# Recognition of an excisionase by a nanobody

The nanobody in this study covered a largely hydrophobic β-sheet surface on an excisionase from Comamonadaceae. A tryptophan, a tyrosine and several small aliphatic side chains formed its center, with loops and basic residues around the rim.

Target sequence: MRDRATHQATVVTHENPAAASAPEWVLASKYEELTGVTRETVKQRKKTGTWKIGQQVAVVSRRLYVNIKAADQWIKDQSSKHHPA

Starting nanobody: QVQLVESGGGLVQPGGSLRLSCAASGFTFRNNFMTWVRQAPGKGPEWIAVIGPGSASHRTDSTKGRFTISRDNAKNTLYLQMTSLKPEDTALYYCAKIDVSTEEGGFDYRGPGTQVTVSS

The predicted pose of the binder on its target:
Amino acid sequence: MRDRATHQATVVTHENPAAASAPEWVLASKYEELTGVTRETVKQRKKTGTWKIGQQVAVVSRRLYVNIKAADQWIKDQSSKHHPA
Amino acid sequence: QVQLVESGGGLVQPGGSLRLSCAASGFTFRNNFMTWVRQAPGKGPEWIAVIGPGSASHRTDSTKGRFTISRDNAKNTLYLQMTSLKPEDTALYYCAKIDVSTEEGGFDYRGPGTQVTVSS
């Protein structure tokens, strides 16, 4: 079990072979698995507006999704805040 | 003009299978979350499953794992594979495009639906 509760709705990932190039939105639980950023951190970033709904995060049928490319871009933007522009 | 047109419904006996299709046009299908929703007479709409642009998906599990959502981005088509159909699955099934820019994550467009009737 990768999630905390066995009573969670069944999550089914269906993908075409890796050649698909569509922007990747993943469940927040999968994002945690991939990156170590916890689901609670994602919720807090959404709640505070640090991650924008429709950009880095989305809520769909009560489930939280993360756009991996948008999250990565946000990380790059945070790094450039420390660089004299 | 977003258009969503469902097909594949019909009359089927209990235990049977159907594959519903939803042909999409008027928007960039592969960039959007899509969903299947059903509505039985006298009931409110029931979300069945959601699929994202990268094919990550989830079910509300009201179907006990009998229904599978999938998509073919090359054909701009959304699918619902239904198995082990029961009379309680009788409903109008429609696909919808989800607006992810809102807190509610509701539909901004839906199709007219295809009727599924499960009866002996």

Residues are numbered sequentially along each chain, not by an antibody scheme. At the start, binder Phe33 in CDR1, the first binding loop, lay against target Trp25, Val60 and Tyr65. CDR2 reached target Pro23, Trp25, Arg63 and Tyr65, while CDR3 covered target Ile53, Gly54, Ala58 and Val60.

All structures and outcomes here came from computational prediction, and none was measured. Each variant was made from, and compared with, the best design up to that point, called the working design.

1. A56I/H58V/S101W was predicted to bind worse than the starting design. Binder His58 had rested against target Arg63 and Tyr65 and hydrogen-bonded to the tyrosine, whereas binder Ala56 and Ser101 only grazed the surface. Valine cannot supply that bond, a plausible cost, but the variant could not be placed reliably and the mutations were not separated.

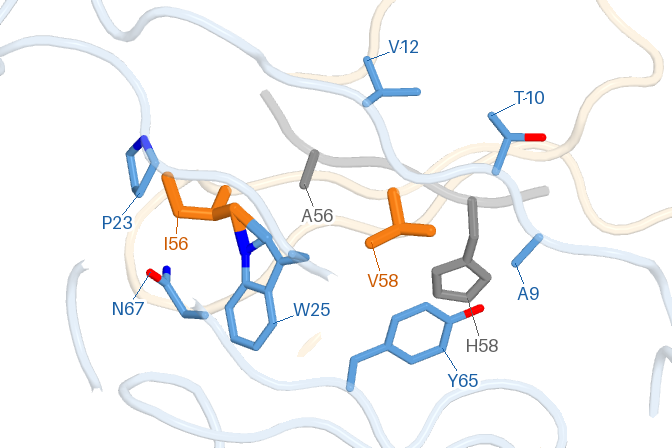
H58V and A56I near target Pro23, Trp25 and Tyr65, with old side chains in gray, new ones in orange and target residues in blue. The close-ups each come from a single predicted structure, whose polar contacts are dashed; the text goes by what most predictions agree on, which may be fewer bonds.

2. With P53I/H58D, computed binding went down. Binder Pro53 had lain on target Trp25, and His58 on target Arg63 and Tyr65. An aspartate might seem a good partner for the arginine, but no dependable arrangement emerged to support that pairing. The starting design was retained.

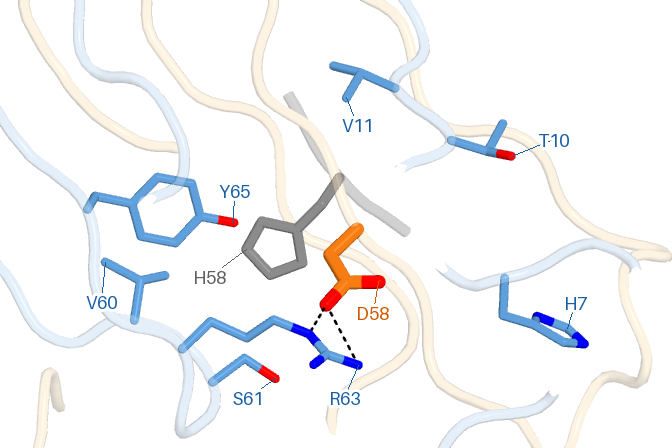
H58D with target Val60, Ser61, Arg63 and Tyr65.

3. D99N/V100I was predicted to bind better and became the working design. Binder residue 99 had no lasting target contact in either form. Binder Val100 had touched target Ala58 and made a backbone hydrogen bond to target Gly54; Ile100 lacked that bond but lay against target Trp25, Gly54 and Ala58. Its extra carbon probably filled this hydrophobic patch more fully, although Asn99 may also have contributed.

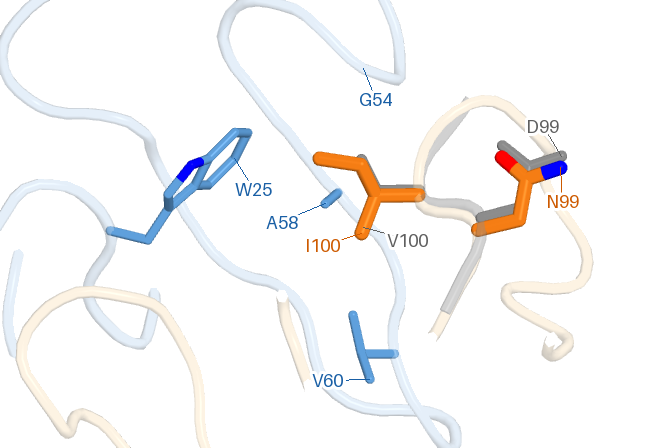
V100I and D99N with target Trp25, Gly54, Ala58 and Val60.

4. I98V was predicted to stabilize the complex greatly and was carried forward. Both side chains met target Val60, so the visible differences lay elsewhere: binder Ile100 gained the backbone hydrogen bond to target Gly54, and binder Glu103 reached target Val59. Removing one carbon may have let CDR3 settle more closely against the sheet.

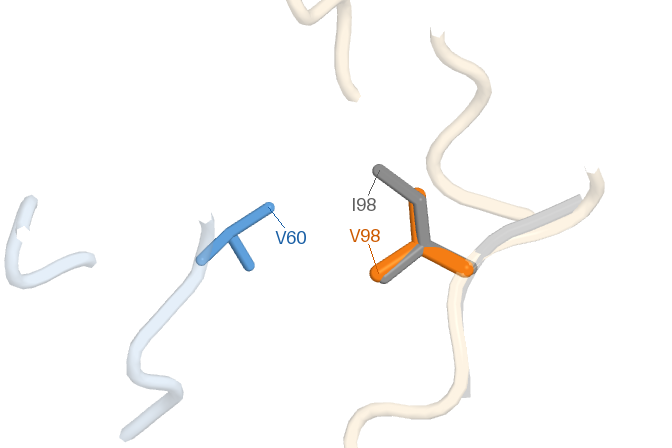
I98V beside target Val60.

5. For G105D the predicted effect was positive, and the mutation was kept. Binder Gly105 had made no persistent contact, whereas Asp105 leaned on target Ser61 and hydrogen-bonded to its backbone. Binder His58 also bonded to that backbone, and binder Glu103 met target Lys46. These gains apparently outweighed losing binder Trp47's contact with Ser61 and binder Ile100's backbone bond.

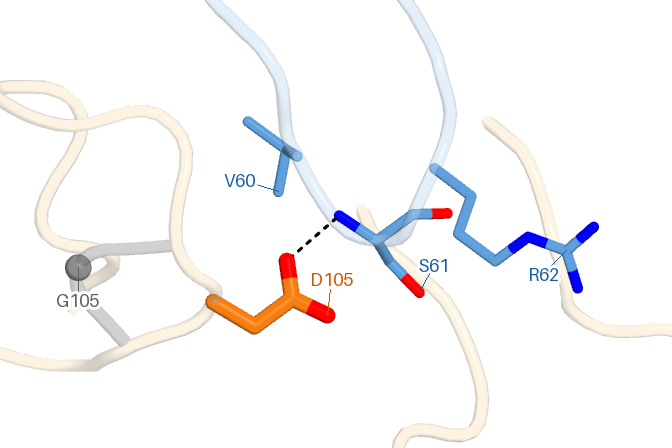
G105D near target Val60, Ser61 and Arg62, with the old binder superimposed on the new pose.

6. D105S lowered computed binding. Serine preserved the hydrogen bond to the backbone of target Ser61 but not the packing, and binder Glu103 no longer lay against target Lys46. The return of the binder's earlier Trp47 contact and Ile100 backbone bond did not compensate. Aspartate's charge may suit this arginine-bearing target loop, though no salt bridge to it was seen.

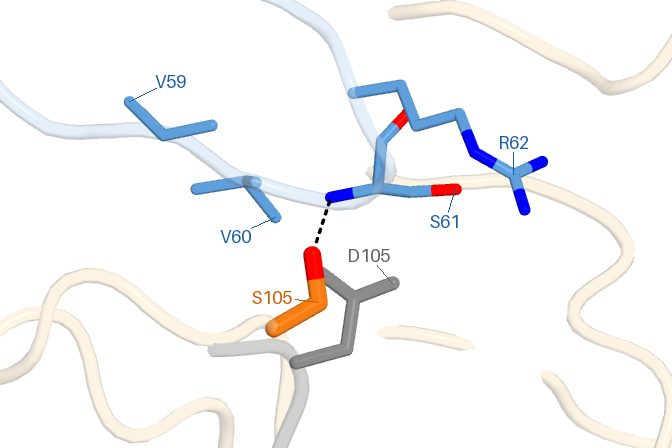
D105S alongside target Val59, Val60, Ser61 and Arg62.

7. R30Y/P53H was much less likely to bind, by the model. Binder Tyr30 settled on target Ala22, which the arginine had only brushed. Binder His53 touched target Pro23 and Glu24, where proline had covered Pro23 and Trp25, and binder His58 lost its bonds to the backbone of target Val60 and Ser61. The pattern suggested a poor trade of central contacts for peripheral ones.

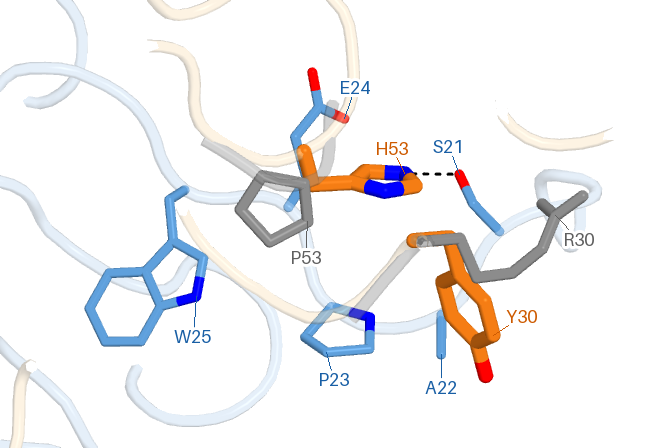
R30Y and P53H with the target segment from Ser21 to Trp25.

8. S55D/S57T/E104D was predicted to destabilize the complex severely. Binder Ser55 and Glu104 had no regular partners on the target, and binder Ser57 only skimmed target Leu27 and Tyr65. The variant's position on the target was uncertain, and these sparse contacts did not explain the loss.

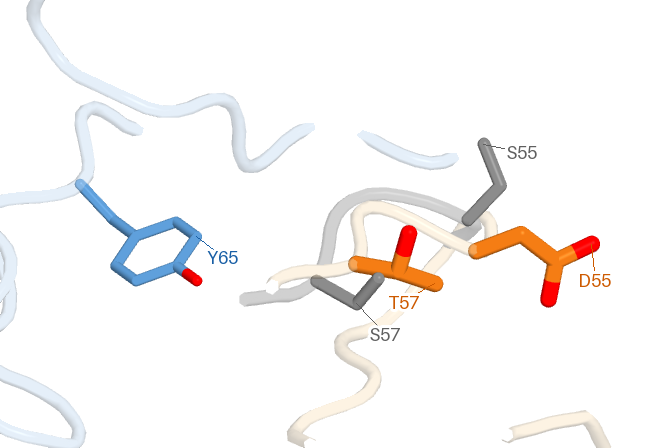
S57T and S55D with target Tyr65.

9. G52A had a negative predicted effect. Neither residue held a contact with the target, yet binder Pro53 left target Pro23, and binder His58 lost its bonds to the backbone of target Val60 and Ser61. Glycine allows backbone shapes and tight fits that alanine resists, so the methyl group may have disturbed CDR2 as the loop then stood.

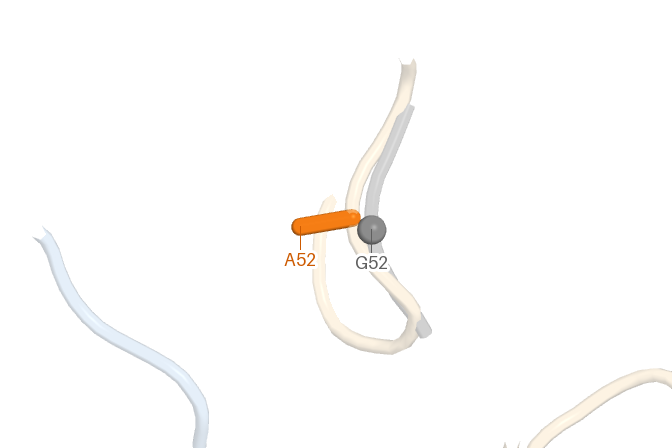
G52A, with the old binder superimposed on the new pose and no target residue near enough to draw.

10. With S57T alone, computed binding fell sharply. Serine had lightly touched target Leu27 and Tyr65, and threonine brushed only the latter. Binder Pro53 again parted from target Pro23, and binder His58 from the backbone of target Ser61. In this version of the loop, a β-branched side chain seemed to unsettle its neighbors.

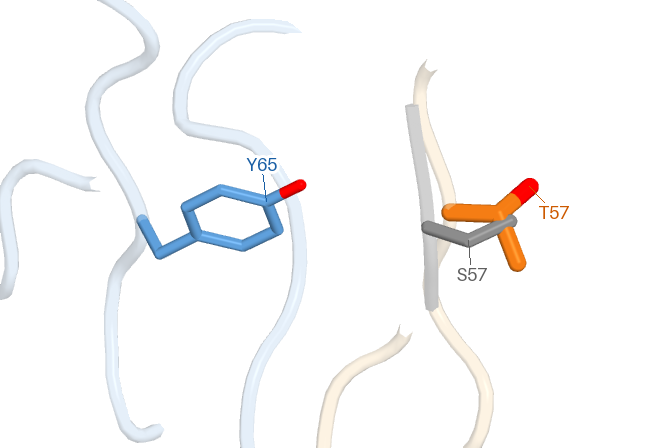
S57T beside target Tyr65.

11. G54R/S57E/E103D was predicted to bind far worse. Binder Gly54 and Ser57 had been marginal contacts, but binder Glu103 had lain against target Lys46 and Ile53 and formed a salt bridge with the lysine. Aspartate keeps the charge with less reach, and arginine removes glycine's backbone freedom. Any of the mutations could have mattered, and no trustworthy structure was available to distinguish them.

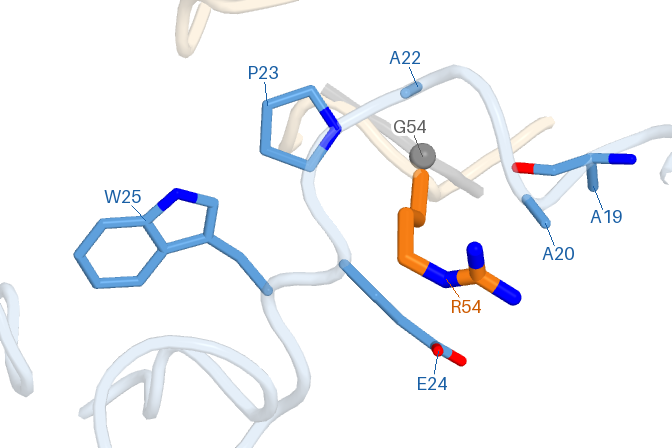
G54R near target Ala22, Pro23, Glu24 and Trp25, with the variant superimposed on the earlier pose.

12. The predicted effect of E103W was strongly negative. The salt bridge to target Lys46 and the packing on Lys46 and Ile53 disappeared, the nanobody shifted, and the tryptophan merely grazed target Arg4. Glutamate probably suited this site by combining a short nonpolar stem with a charged tip, which a bulky neutral ring could not imitate.

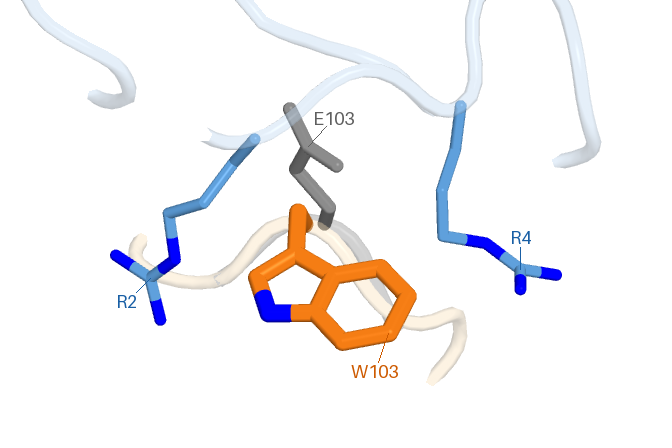
E103W with target Arg2 and Arg4, the old binder being superimposed on the new pose.

13. P53K made binding far less likely, by the model. Binder Pro53 had fitted against the rings of target Pro23 and Trp25, and the lysine variant found no well-defined placement. Proline both stiffens a loop and offers a compact nonpolar face to aromatic rings, so a flexible, charged chain presumably gave up both advantages.

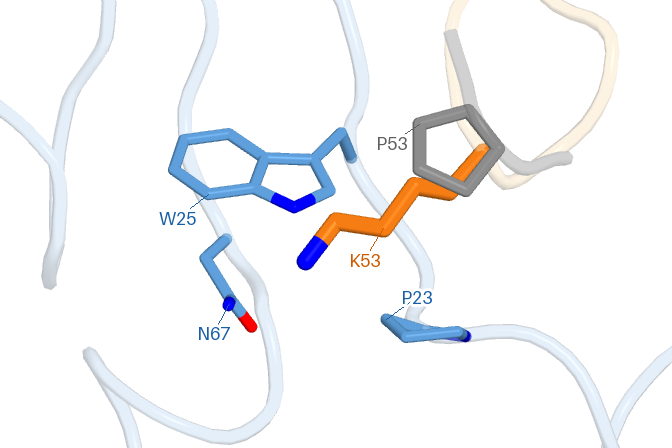
P53K near target Pro23, Trp25 and Asn67, with the variant superimposed on the earlier pose.

14. H58W was predicted to destabilize the complex markedly. Histidine had hydrogen-bonded to target Tyr65 and the backbone of Val60 and Ser61 while resting on Arg63 and Tyr65. Tryptophan touched target Ser61 and Arg63 but made none of those bonds, and binder Pro53 lost target Pro23. The site appeared to need a small ring able to both donate and accept hydrogen bonds.

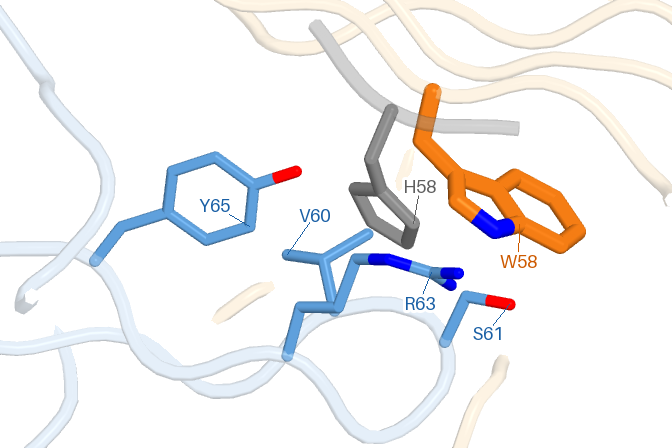
H58W among target Val60, Ser61, Arg63 and Tyr65.

15. R30N/P53Q/G54L sent computed binding steeply down. Binder Gln53 kept proline's contacts with target Pro23 and Trp25 and added hydrogen bonds to their backbones, while binder Leu54 met target Glu24. However, binder Asn30 had no sustained contact, and binder His58 lost its bond to target Ser61. The new bonds may not have repaid the costs of burying an amide and altering the Pro-Gly turn.

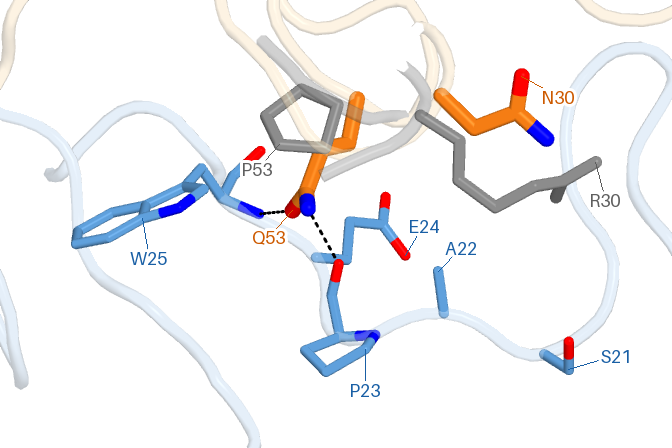
P53Q and R30N with the target segment from Ser21 to Trp25.

16. I100L was predicted to bind much worse. Where isoleucine had spanned target Trp25, Gly54 and Ala58, leucine retained only Ala58. The nanobody moved, and binder Asn31 and Pro53 both lost target Pro23. Because the two side chains are isomers, the result pointed to the position of the branch rather than to size.

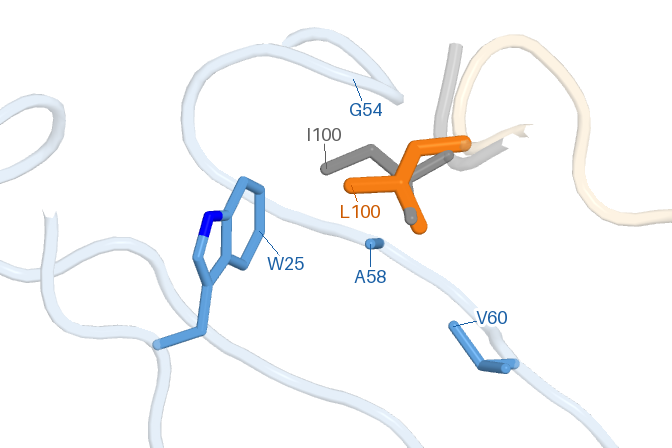
I100L near target Trp25, Gly54, Ala58 and Val60, with the old binder superimposed on the new pose.

17. The reversion I100V caused a large drop in computed binding. Valine likewise reached target Ala58 but not Trp25 or Gly54, with no other contact changes. Since binder Asn99 stayed in place, this variant isolated the value of Ile100 in the working design and suggested that β-branching was insufficient without isoleucine's length.

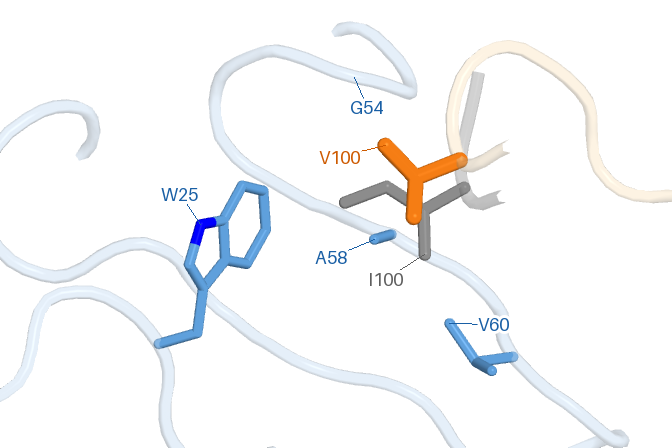
I100V with target Trp25, Gly54, Ala58 and Val60.

18. G52A/S55D/S57T was predicted to stabilize the complex and became the working design. Binder Ala52 now rested on target Tyr65, while binder Asp55 stayed clear and Thr57, like serine, only skimmed target Leu27 and Tyr65. Binder Pro53 gained a backbone hydrogen bond with target Trp25. At target Ser61, binder Trp47 regained contact, as His58 lost its bond and Asp105 its packing. G52A and S57T had each lowered computed binding alone, so the combination may have permitted a loop shape that neither supported singly. The role of Asp55 was not isolated.

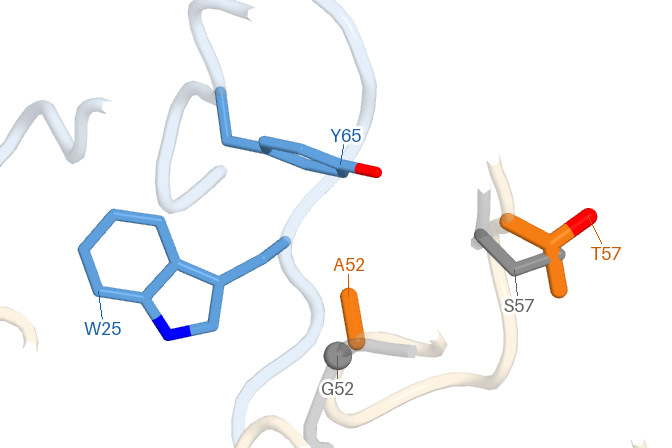
S57T and G52A with target Trp25 and Tyr65.

19. P53E/R59Q/D105S was far less likely to bind, by the model. Binder Pro53 had engaged target Pro23 and Trp25, binder Arg59 had glanced off target Arg63, and binder Asp105 had bonded to the backbone of target Ser61. No reliable complex was obtained. Earlier variants made positions 53 and 105 reasonable suspects, but their shares could not be assigned.

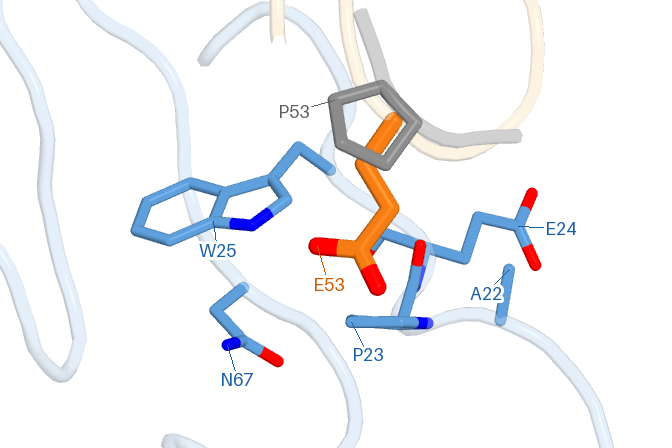
P53E near target Pro23, Glu24 and Trp25, with the variant superimposed on the earlier pose.

The best design overall was variant 18, which carried G52A/S55D/S57T/I98V/D99N/V100I/G105D. It was predicted to bind far better than the starting nanobody, and its interface was modelled with confidence.

Final nanobody: QVQLVESGGGLVQPGGSLRLSCAASGFTFRNNFMTWVRQAPGKGPEWIAVIAPGDATHRTDSTKGRFTISRDNAKNTLYLQMTSLKPEDTALYYCAKVNISTEEDGFDYRGPGTQVTVSS

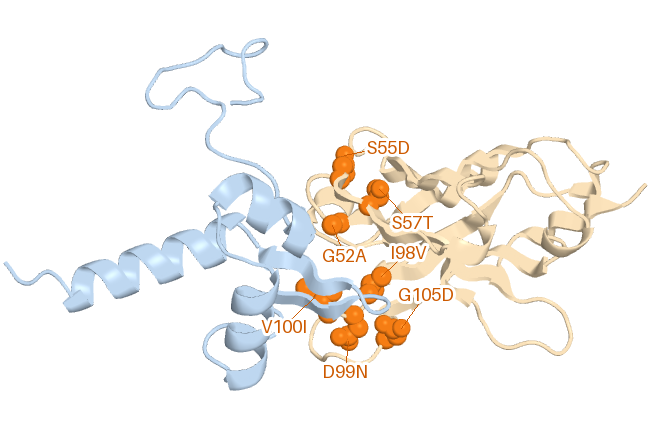
The whole final complex, with the target in pale blue, the binder in pale orange and side chains that differ from the start as orange spheres.

The predictions favored closely fitted nonpolar side chains over target Trp25, Ala58, Val60 and Tyr65. Binder Phe33 spanned this patch, with binder Val50 and Trp47 on target Val60 and Ser61, although these binder positions were never varied. Exact shape mattered more than bulk: valine was preferred to isoleucine at binder position 98, and isoleucine to both valine and leucine at 100.

Around that center, the predictions favored specific polar partners. These were binder His58 for target Tyr65 and the Val60 backbone, binder Glu103 for target Lys46, and binder Asp105 for the backbone of target Ser61. In CDR2 they favored Pro53 against target Pro23 and Trp25, with binder Ala52, Asp55 and Thr57 introduced as a set.

The predictions argued against tryptophan at binder positions 58 and 103, serine at 105, and either G52A or S57T alone. Every variant that replaced binder Pro53, His58 or Glu103 was predicted to bind worse, even when it made new contacts at the edge of the site.